# An antibody against the molybdopterin synthase sulfur carrier subunit

This site on the molybdopterin synthase sulfur carrier subunit poses a mixed chemical problem. Its strands expose hydrophobic side chains right beside a loop rich in glutamate, so a binder faces one surface that gladly sheds water and another that holds on to it.

The target sequence is: MIRVLLFAHLKEQLNRSELTIEREKMTVKDLKEELEKTYLLSQAASLMIAVNEEFVTDQEVIRAGDVVALIPPVSGG

The starting antibody Fv is: VH: EVQLVQSGAEVKKPGSSVKVSCKASGYNFTRYELHWVRQAPGQGLEWIGYIIPLFGVIKYAQKFQGRVTLTSDKSTSTAYMELSSLRSEDTAVYYCARFEITTSSFPVWGQGTTVTVSS VL: DIQMTQSPSSLSASVGDRVTITCRASEHDDTYVSWYQQKPGKVPKLLIYNTNKLEEGVPSRFSGSGSGTDFTLTISSLQPEDVATYYCQHGYYLPATFGQGTRLEIK

Structure prediction before any mutation:
């Protein structure tokens, strides 16, 4: 179970504070693609992603039990 | 143990620049937001900006835009804050602090660097 | 930007008193607040995060509460070592915003 935490305008856009993804593992890139397709976040590719408090790149792997944070790019404030 | 160790006190003249360092240890330096906050004598905490070294992402408070530059050196796990065109009101203690995303807070602070701007 | 306004600006109380410090956000009721203690000549110390969660190693006489725009730090029984300035901080909105501080003294 992967927990995905939402911040800033993403909370309002999805009307929730978190998502749960039932996978054993996925890359950060896979997550961004799923956010675009399943949750209709059209600019998910520009999100910064943190896993267990640490920012990670698109090639890194997320595993069951990880906590993932979606950090929008800085343009709002 | 997570630690942030800052450079020593500085005395500067108006119009000059200061560069404060913050050496990190005990964690993956590039993977966290590192923020800078200052405190003038007898005053509150004032946010300056942050850097995420992994991505080279930097944001400045509007008040400091154009005068502050945040950089980092990944090989030494050291962040830098440079403030230019110094004025007497820039006299303050300057802190670096590591941001924790899930708690939205600063549990770890550097010891502070006193910068005094006087003629 | 979100402004955080603390009250009172200063406060004097006796050992054993219940002390309450408030913090009001200028906008929005969807946020969390952190509270910091700063003693003279020391760095700020995190006491409370996520509005009501006690940081490890912080005495249980400290507690936090609030929702919407109104947040409170409470010291259930003031101790001499609690003399400090207290700051609230808005959650994850940039720029990070601190209240102006509340100076707490012992009578």
């Amino acid at each position: 179970m992967i927990r995905v935490l939402l911040f800033a305008h993403l909370k309002e856009q999805l009307n929730r504070s978190e998502l749960t993804i039932e996978r054993e593992k996925m890359t950060v890139k896979d997550l961004k693609e799923e956010l675009e397709k399943t949750y209709l976040l059209s600019q998910a590719a520009s999100l910064m992603i943190a896993v267990n408090e640490e920012f990670v790149t698109d090639q890194e792997v997320i595993r069951a039990g990880d906590v993932v944070a979606l950090i929008p790019p800085v343009s709002g404030g | 143990e997570v630690q942030l160790v800052q450079s020593g006190a500085e005395v500067k003249k108006p119009g000059s620049s200061v560069k404060v360092s913050c050496k990190a240890s005990g964690y993956n330096f590039t993977r966290y937001e590192l923020h800078w906050v200052r405190q003038a004598p007898g005053q509150g905490l004032e946010w300056i900006g942050y850097i995420i070294p992994l991505f080279g992402v930097i944001k400045y408070a509007q008040k400091f835009q154009g005068r502050v530059t945040l950089t980092s050196d990944k090989s030494t796990s050291t962040a830098y804050m440079e403030l230019s065109s110094l004025r007497s009101e820039d006299t303050a203690v300057y802190y670096c602090a590591r941001f924790e995303i899930t708690t939205s807070s600063f549990p770890v602070w550097g010891q502070g660097t006193t910068v005094t701007v006087s003629s | 930007d979100i402004q955080m306004t603390q009250s009172p600006s200063s406060l004097s109380a006796s050992v054993g008193d219940r002390v309450t410090i408030t913090c009001r956000a200028s906008e929005h009721d969807d946020t969390y607040v952190s509270w910091y203690q700063q003693k003279p000549g020391k760095v700020p110390k995190l006491l409370i995060y996520n509005t009501n969660k006690l940081e490890e190693g912080v005495p249980s006489r400290f507690s936090g509460s609030g929702s919407g725009t109104d947040f409170t730090l409470t010291i259930s029984s003031l101790q001499p070592e609690d003399v400090a300035t207290y700051y609230c901080q808005h959650g994850y909105y940039l720029p990070a915003t601190f209240g102006q501080g509340t100076r707490l003294e012992i009578k």

Every structure here is computed rather than measured, as is every judgement that binding rises, falls or holds. Binder residues carry the label VH or VL, and numbering runs sequentially along each chain rather than by an antibody scheme. Each round starts from the working design, the best so far, and is compared with it.

## The VL rim and the hydrophobic face

Round 1 puts isoleucine in place of VL His28, a CDR-L1 residue with no lasting contact with the target. Modelled in the complex, the variant is seemingly no different as a binder. The isoleucine finds no partner either, which probably explains the indifference. Salt bridges appear from VH Arg31 to target Glu54 and from VL Asp30 to target Lys11, but the starting sequence remains the working design.

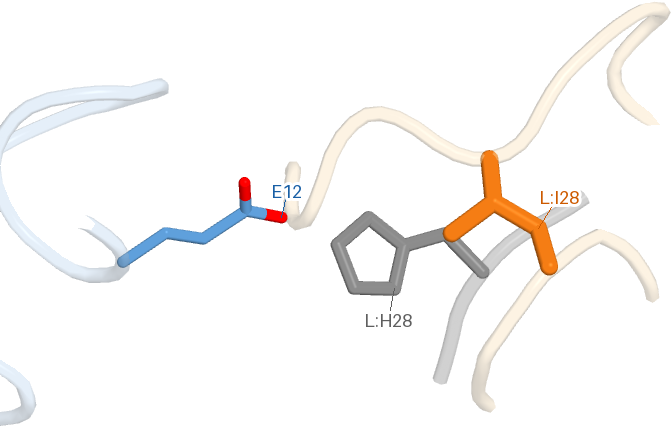
Isoleucine (orange) in place of VL His28 (gray), with target Glu12 (blue). Each close-up shows one of several predicted models, with close polar atoms joined by dashes; some don't hold up in repeat predictions, and the text doesn't count them.

Round 2 combines leucine in place of VH Ile52, glycine in place of VL Asp30 and glutamate in place of VL Tyr93. The isoleucine rests on target Met48 and Phe55, the aspartate grazes target Lys11, and the tyrosine lies against target Ala8. Think of the set as a large downgrade to predicted binding. No reliable pose emerges, so contacts cannot say which substitution is responsible.

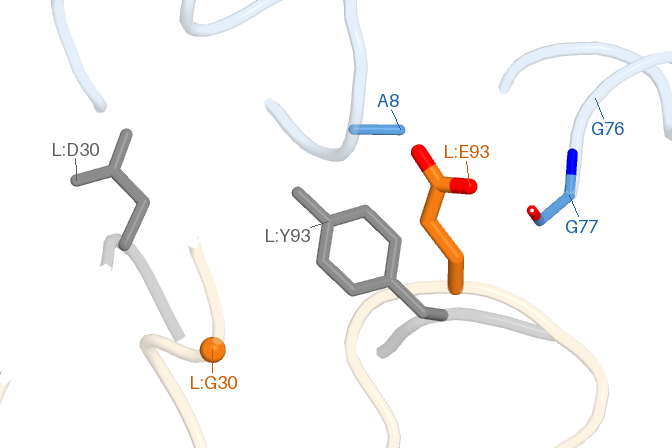
Glutamate at VL 93 and glycine at VL 30, overlaid on the earlier pose with target Ala8, Gly76 and Gly77.

Round 3 tries tyrosine in place of VH Ile101 and phenylalanine in place of VL Tyr92. The isoleucine, in CDR-H3, touches target Phe7 and Phe55 while its backbone hydrogen-bonds to target Glu53. The VL tyrosine meets target Phe7 and Ile71. Introduced together, the substitutions severely impair modelled binding, and the pose becomes uncertain. An aromatic ring may be too bulky at VH 101, though the lost VL hydroxyl could also matter.

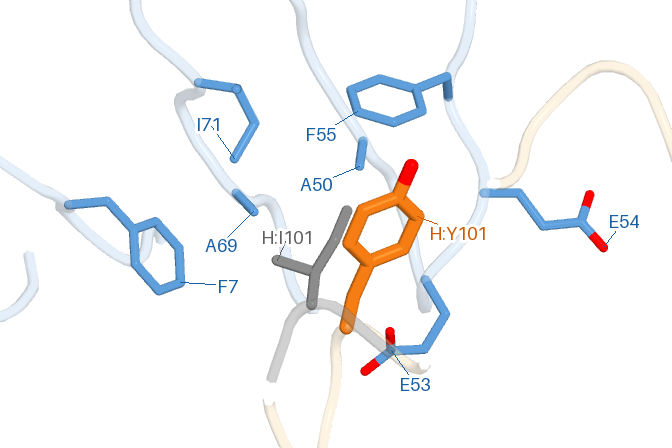
Tyrosine at VH 101, overlaid on the earlier pose near target Phe7, Glu53, Phe55 and Ile71.

Round 4 places glutamine at VH 101 and isoleucine at VL 93, replacing the isoleucine on the target's two phenylalanines and the tyrosine on target Ala8. Under this pair, predicted affinity moves sharply downward, with no dependable structure to inspect. A polar amide on a hydrophobic patch is a plausible cost, but its effect is not isolated.

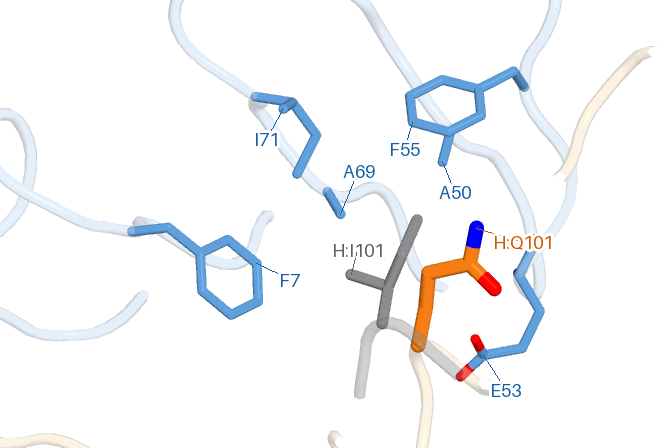
Glutamine at VH 101, overlaid on the earlier pose near target Phe7, Ala50 and Phe55.

## CDR-H2 and CDR-H3 around target Phe55

Round 5 puts phenylalanine in place of both VH Leu54 and VL Tyr92. The leucine lies along target Phe55, Val56 and Thr57, and the tyrosine against target Phe7 and Ile71. The modelled variant is seemingly a weaker binder, and its placement is unsure. It shares the VL substitution with round 3, which casts suspicion on removing that hydroxyl without settling the matter.

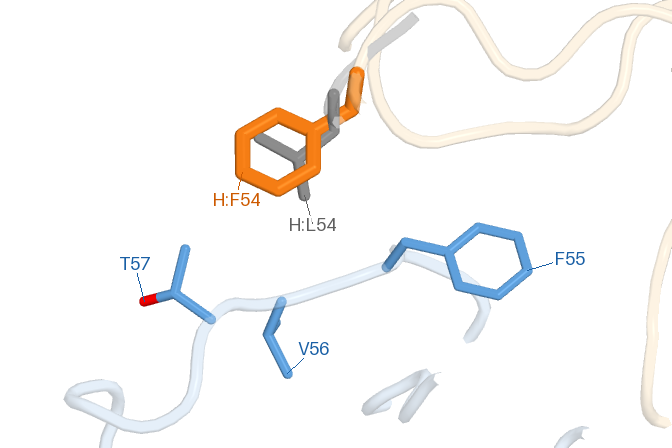
Phenylalanine at VH 54, with target Phe55, Val56 and Thr57.

Round 6 brings tyrosine in place of VH Ile52, alanine in place of VH Phe55 and leucine in place of VL Tyr93. Both VH residues cover target Met48 and Phe55, with VH Phe55 also reaching target Val56, and the VL tyrosine touches target Ala8. This amounts to a large downgrade in computed binding, and no trustworthy pose remains. Enlarging one CDR-H2 side chain while trimming its neighbour may spoil their shared surface.

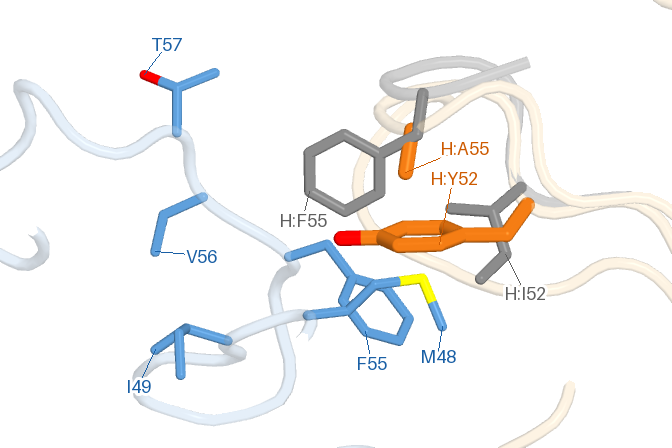
Tyrosine at VH 52 and alanine at VH 55, overlaid on the earlier pose with target Met48, Phe55 and Val56.

Round 7 makes a single substitution, valine in place of VH Ile101, taking one carbon from the side chain that meets target Phe7 and Phe55. In this binder, it greatly impairs predicted binding. There is no convincing pose to read, but I infer that the interface, as it stands here, depends on the reach of isoleucine.

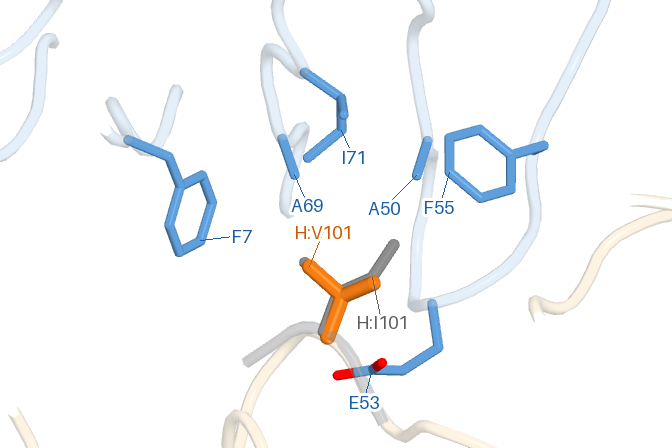
Valine at VH 101, overlaid on the earlier pose near target Phe7, Phe55 and Ile71.

Round 8 tests tryptophan in place of VH Ile52, over target Met48 and Phe55. Under this substitution alone, expected affinity falls steeply. The complex cannot be placed with confidence, and the likeliest reading is that an indole does not fit where the compact isoleucine sits.

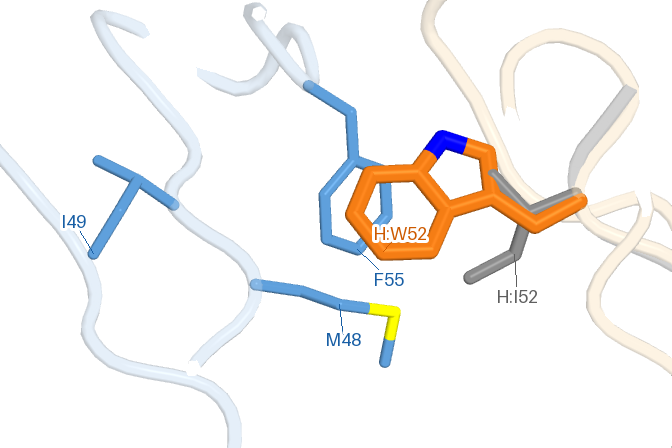
Tryptophan at VH 52, overlaid on the earlier pose with target Met48, Ile49 and Phe55.

Round 9 uses valine in place of VH Ile52, aspartate in place of VH Ile101 and asparagine in place of VL Tyr93. Between them, the old side chains cover target Met48, Phe55, Phe7 and Ala8. In the model, the variant is seemingly a far weaker binder, with no settled pose. Aspartate would bring negative charge to a hydrophobic patch beside target Glu53, although any of the three could contribute.

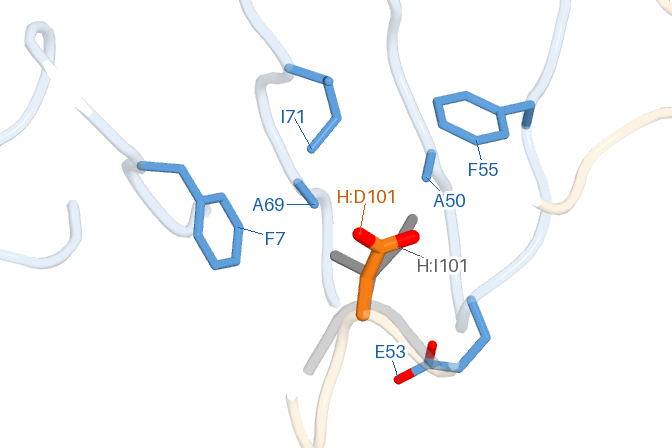
Aspartate at VH 101, overlaid on the earlier pose near target Phe7, Glu53 and Phe55.

Round 10 exchanges isomers: leucine in place of VH Ile52, which sits on target Met48 and Phe55, and isoleucine in place of VL Leu94, which brushes target Val74. Count this as a large downgrade to predicted binding, again without a reliable pose. Size and hydrophobicity hardly change, so branching probably matters at one or both positions. The working design is still the starting sequence.

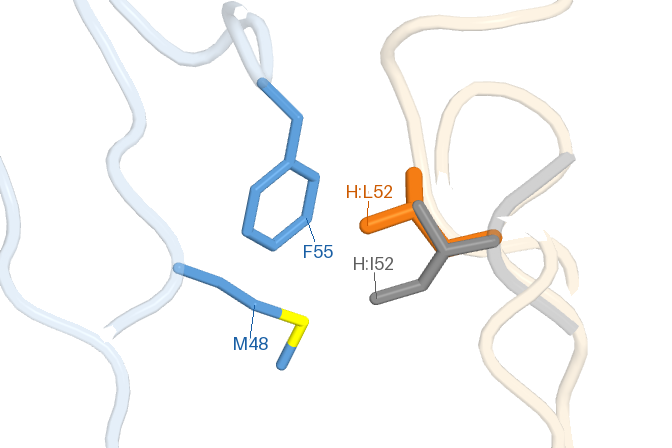
Leucine at VH 52, overlaid on the earlier pose with target Met48 and Phe55.

## The acidic loop and the periphery

Round 11 puts arginine in place of VH Glu100, whose carboxylate lies close to that of target Glu53. The substitution improves predicted binding and joins the working design. Arginine only skims target Glu53, so relief of repulsion is a likelier explanation than a new ion pair. Elsewhere, VL Asp30 forms a salt bridge with target Lys11, VL Tyr92 trades target Ile71 for Ala8, and VH Ile101 leaves target Phe7.

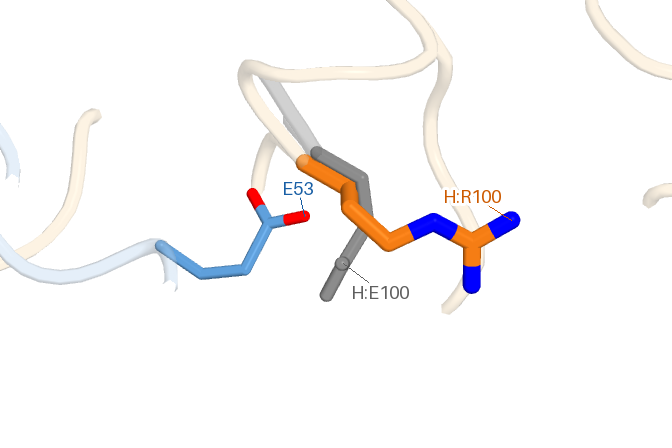
Arginine at VH 100, with target Glu53.

Round 12 introduces aspartate in place of VH Gly56 and glutamate in place of VL Tyr32, neither of which steadily touches the target. Under this pair, computed affinity hardly moves, and neither is kept. VH Phe55 loses touch with target Val56. The new carboxylates make no lasting contact, presumably lying too far from the acidic loop to be repelled.

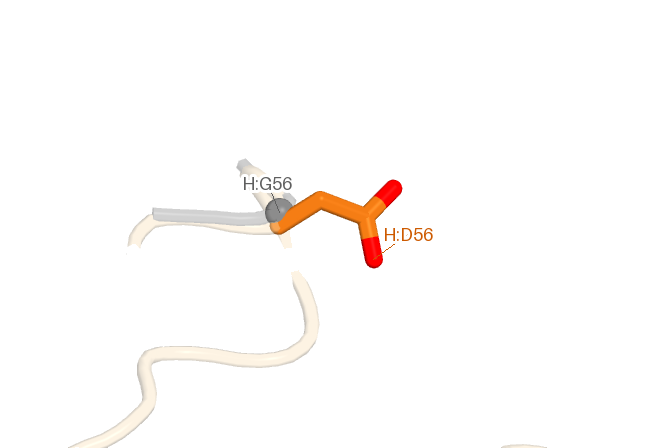
Aspartate at VH 56, with no target residue near enough to show.

Round 13 tries methionine in place of VL Gly91, a CDR-L3 position without a regular target partner. The modelled variant seemingly binds about as well, and it is set aside. Methionine stays clear of the target too, which may be why. VH Ile101 regains target Phe7, while VH Phe55 leaves target Val56 and VL Tyr92 leaves target Ala8.

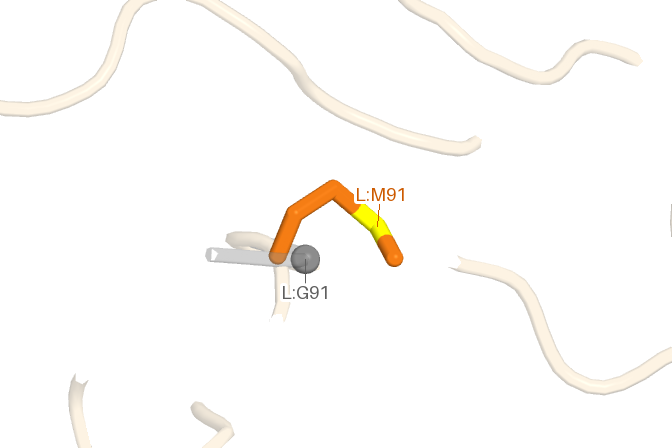
Methionine at VL 91, with no target residue near enough to show.

## From target Phe55 toward the C-terminal tail

Round 14 pairs alanine in place of VH Glu33, which presses on target Phe55, with leucine in place of VL Pro95, which has no stable contact. Think of the pair as an upgrade to predicted binding, with both carried forward. The alanine scarcely reaches target Phe55, while the leucine settles on target Val74. VH Lys59 gains a hydrogen bond to the backbone of target Ser75, VH Ile101 packs against target Glu53 and Ile71, and VH Arg31 loses a hydrogen bond to the backbone of target Phe55. Removing charge beside an aromatic ring and adding hydrophobic contact could each help, but the credit cannot be divided.

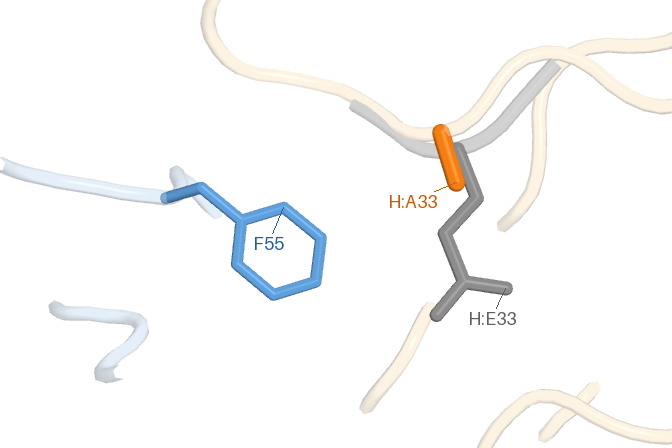
Alanine at VH 33, with target Phe55.

Round 15 puts alanine in place of VH Val57, which now leans on target Met48. The substitution has little effect on modelled binding and is not retained. Alanine all but loses the contact, suggesting that this bit of packing contributes little.

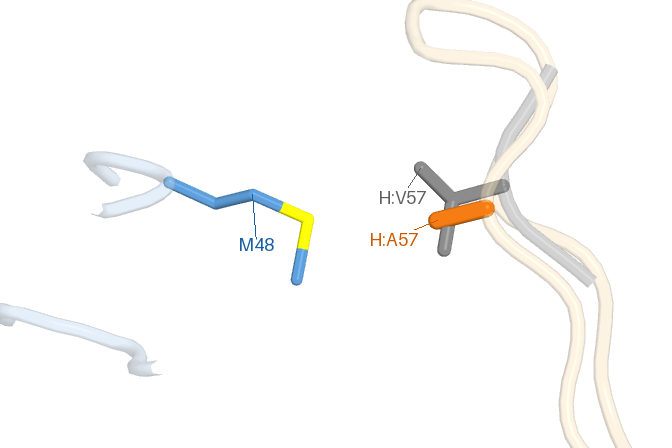
Alanine at VH 57, with target Met48.

## Where CDR-H3 meets CDR-L3

Round 16 combines valine in place of VH Ile101, isoleucine in place of VL Thr31 and glycine in place of VL Tyr93. VH Ile101 now touches target Glu53, Phe55 and Ile71, the threonine has no steady partner, and the tyrosine spreads across target Phe7, Ala8, Ile71, Pro72 and Val74. Under these substitutions, predicted affinity stays about level, and the working design stands.

Valine keeps the same packing partners, VL Ile31 finds none, and glycine just brushes target Ala8. VL Tyr92 gains a hydrogen bond to the backbone of target His9, and VL Leu94 moves from target Val74 to Phe55. VH Lys59 leaves target Val74, and VH Thr102 loses its backbone bond to target Glu53. The contrast with round 7 suggests that tolerance for valine depends on its surroundings.

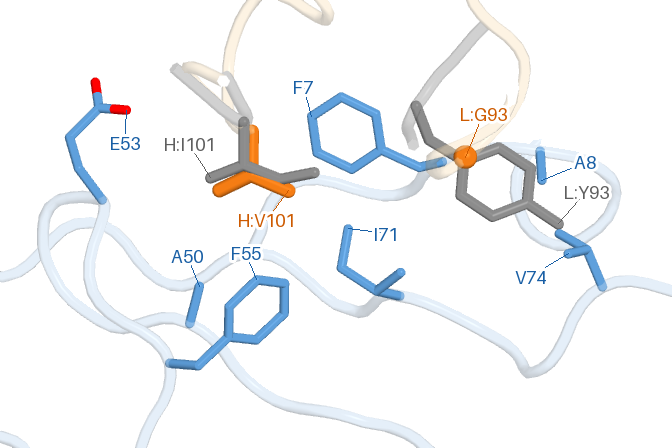
Valine at VH 101 and glycine at VL 93, with target Phe7, Ala8, Phe55 and Ile71.

Round 17 brings lysine in place of VH Arg100, glutamate in place of VL Tyr32 and glycine in place of VL Tyr93. The arginine by now rests against target Glu53, VL Tyr32 has no lasting contact, and VL Tyr93 covers the patch around target Phe7 and Val74. Modelled in the complex, this variant is seemingly a stronger binder, and it becomes the working design.

Lysine stays against target Glu53, glutamate remains unengaged, and glycine grazes target Ala8. VH Ile101 gives up target Ile71 but recovers Phe7 and its backbone bond to target Glu53, and VL Tyr92 bonds to the backbone of target His9. VH Lys59 lets go of target Ser75, and VL Leu94 of target Val74. Glycine may let the neighbouring loops settle differently, but no substitution here is isolated.

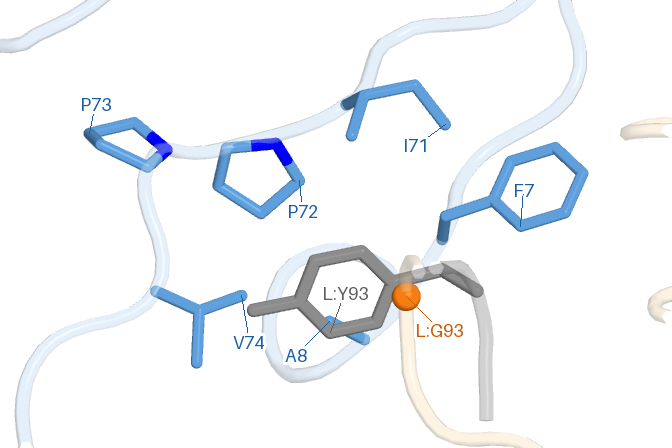
Glycine at VL 93, with target Phe7, Ala8 and Ile71 through Val74.

Round 18 tests leucine in place of VH Phe99, valine in place of VH Ile101 and arginine in place of VL Leu95. The phenylalanine has no steady contact, the isoleucine meets target Phe7, Glu53 and Phe55, and VL Leu95 touches target Val74. The set is roughly neutral for predicted binding and is not kept. VH Leu99 stays off the target, valine holds the backbone bond while exchanging target Phe7 for Ile71, and VH Thr102 picks up target Leu5. Arginine still lies on target Val74, perhaps using its aliphatic stem as leucine would.

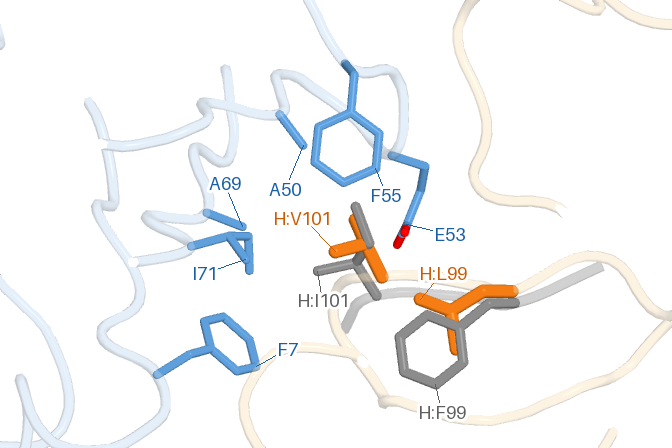
Valine at VH 101 and leucine at VH 99, with target Phe7, Glu53, Phe55 and Ile71.

## The whole interface

The best design comes from round 17, with a confidently modelled interface and predicted binding far better than at the start. It carries VH Ala33 and Lys100, and VL Glu32, Gly93 and Leu95.

Its sequence is: VH: EVQLVQSGAEVKKPGSSVKVSCKASGYNFTRYALHWVRQAPGQGLEWIGYIIPLFGVIKYAQKFQGRVTLTSDKSTSTAYMELSSLRSEDTAVYYCARFKITTSSFPVWGQGTTVTVSS VL: DIQMTQSPSSLSASVGDRVTITCRASEHDDTEVSWYQQKPGKVPKLLIYNTNKLEEGVPSRFSGSGSGTDFTLTISSLQPEDVATYYCQHGYGLLATFGQGTRLEIK

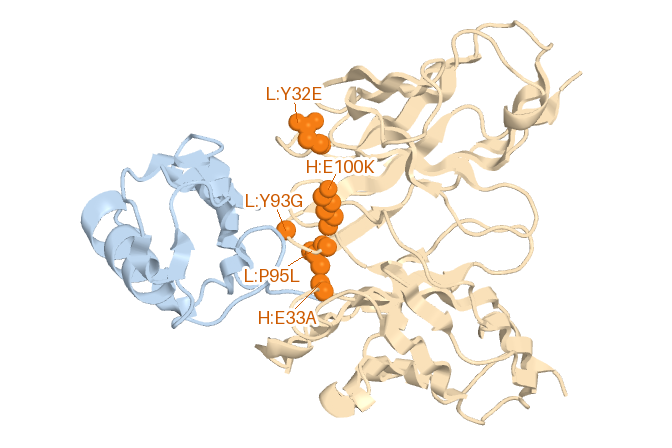
The final complex, with the target pale blue, the binder pale orange and side chains that differ from the start as orange spheres.

The predictions favor a closely fitted hydrophobic cover for target Met48, Phe55 and Phe7, built from VH Ile52, Leu54, Phe55 and Ile101. Isoleucine is safest at VH 52, where every variant fares much worse, although only tryptophan is tested alone. It is also safest at VH 101, where valine is tolerated only in later combinations.

Along the acidic loop, they favor positive charge and hydrogen bonds: VH Arg31 pairing with target Glu54 and Glu60, VH Tyr32 bonding to target Glu54, and VH Thr102 and a basic residue at VH 100 meeting target Glu53. In CDR-L3, the favored arrangement has VL Tyr92 bonding to the backbone of target His9, VL Leu94 on target Phe55 and Ile71, and a side chain at VL 95 long enough to reach target Val74, while VL 93 can be as small as glycine.

The predictions argue against an acid facing target Glu53 and against great bulk at VH 52. More tentatively, they also disfavor polar or aromatic side chains at VH 101 and removal of the hydroxyl from VL Tyr92.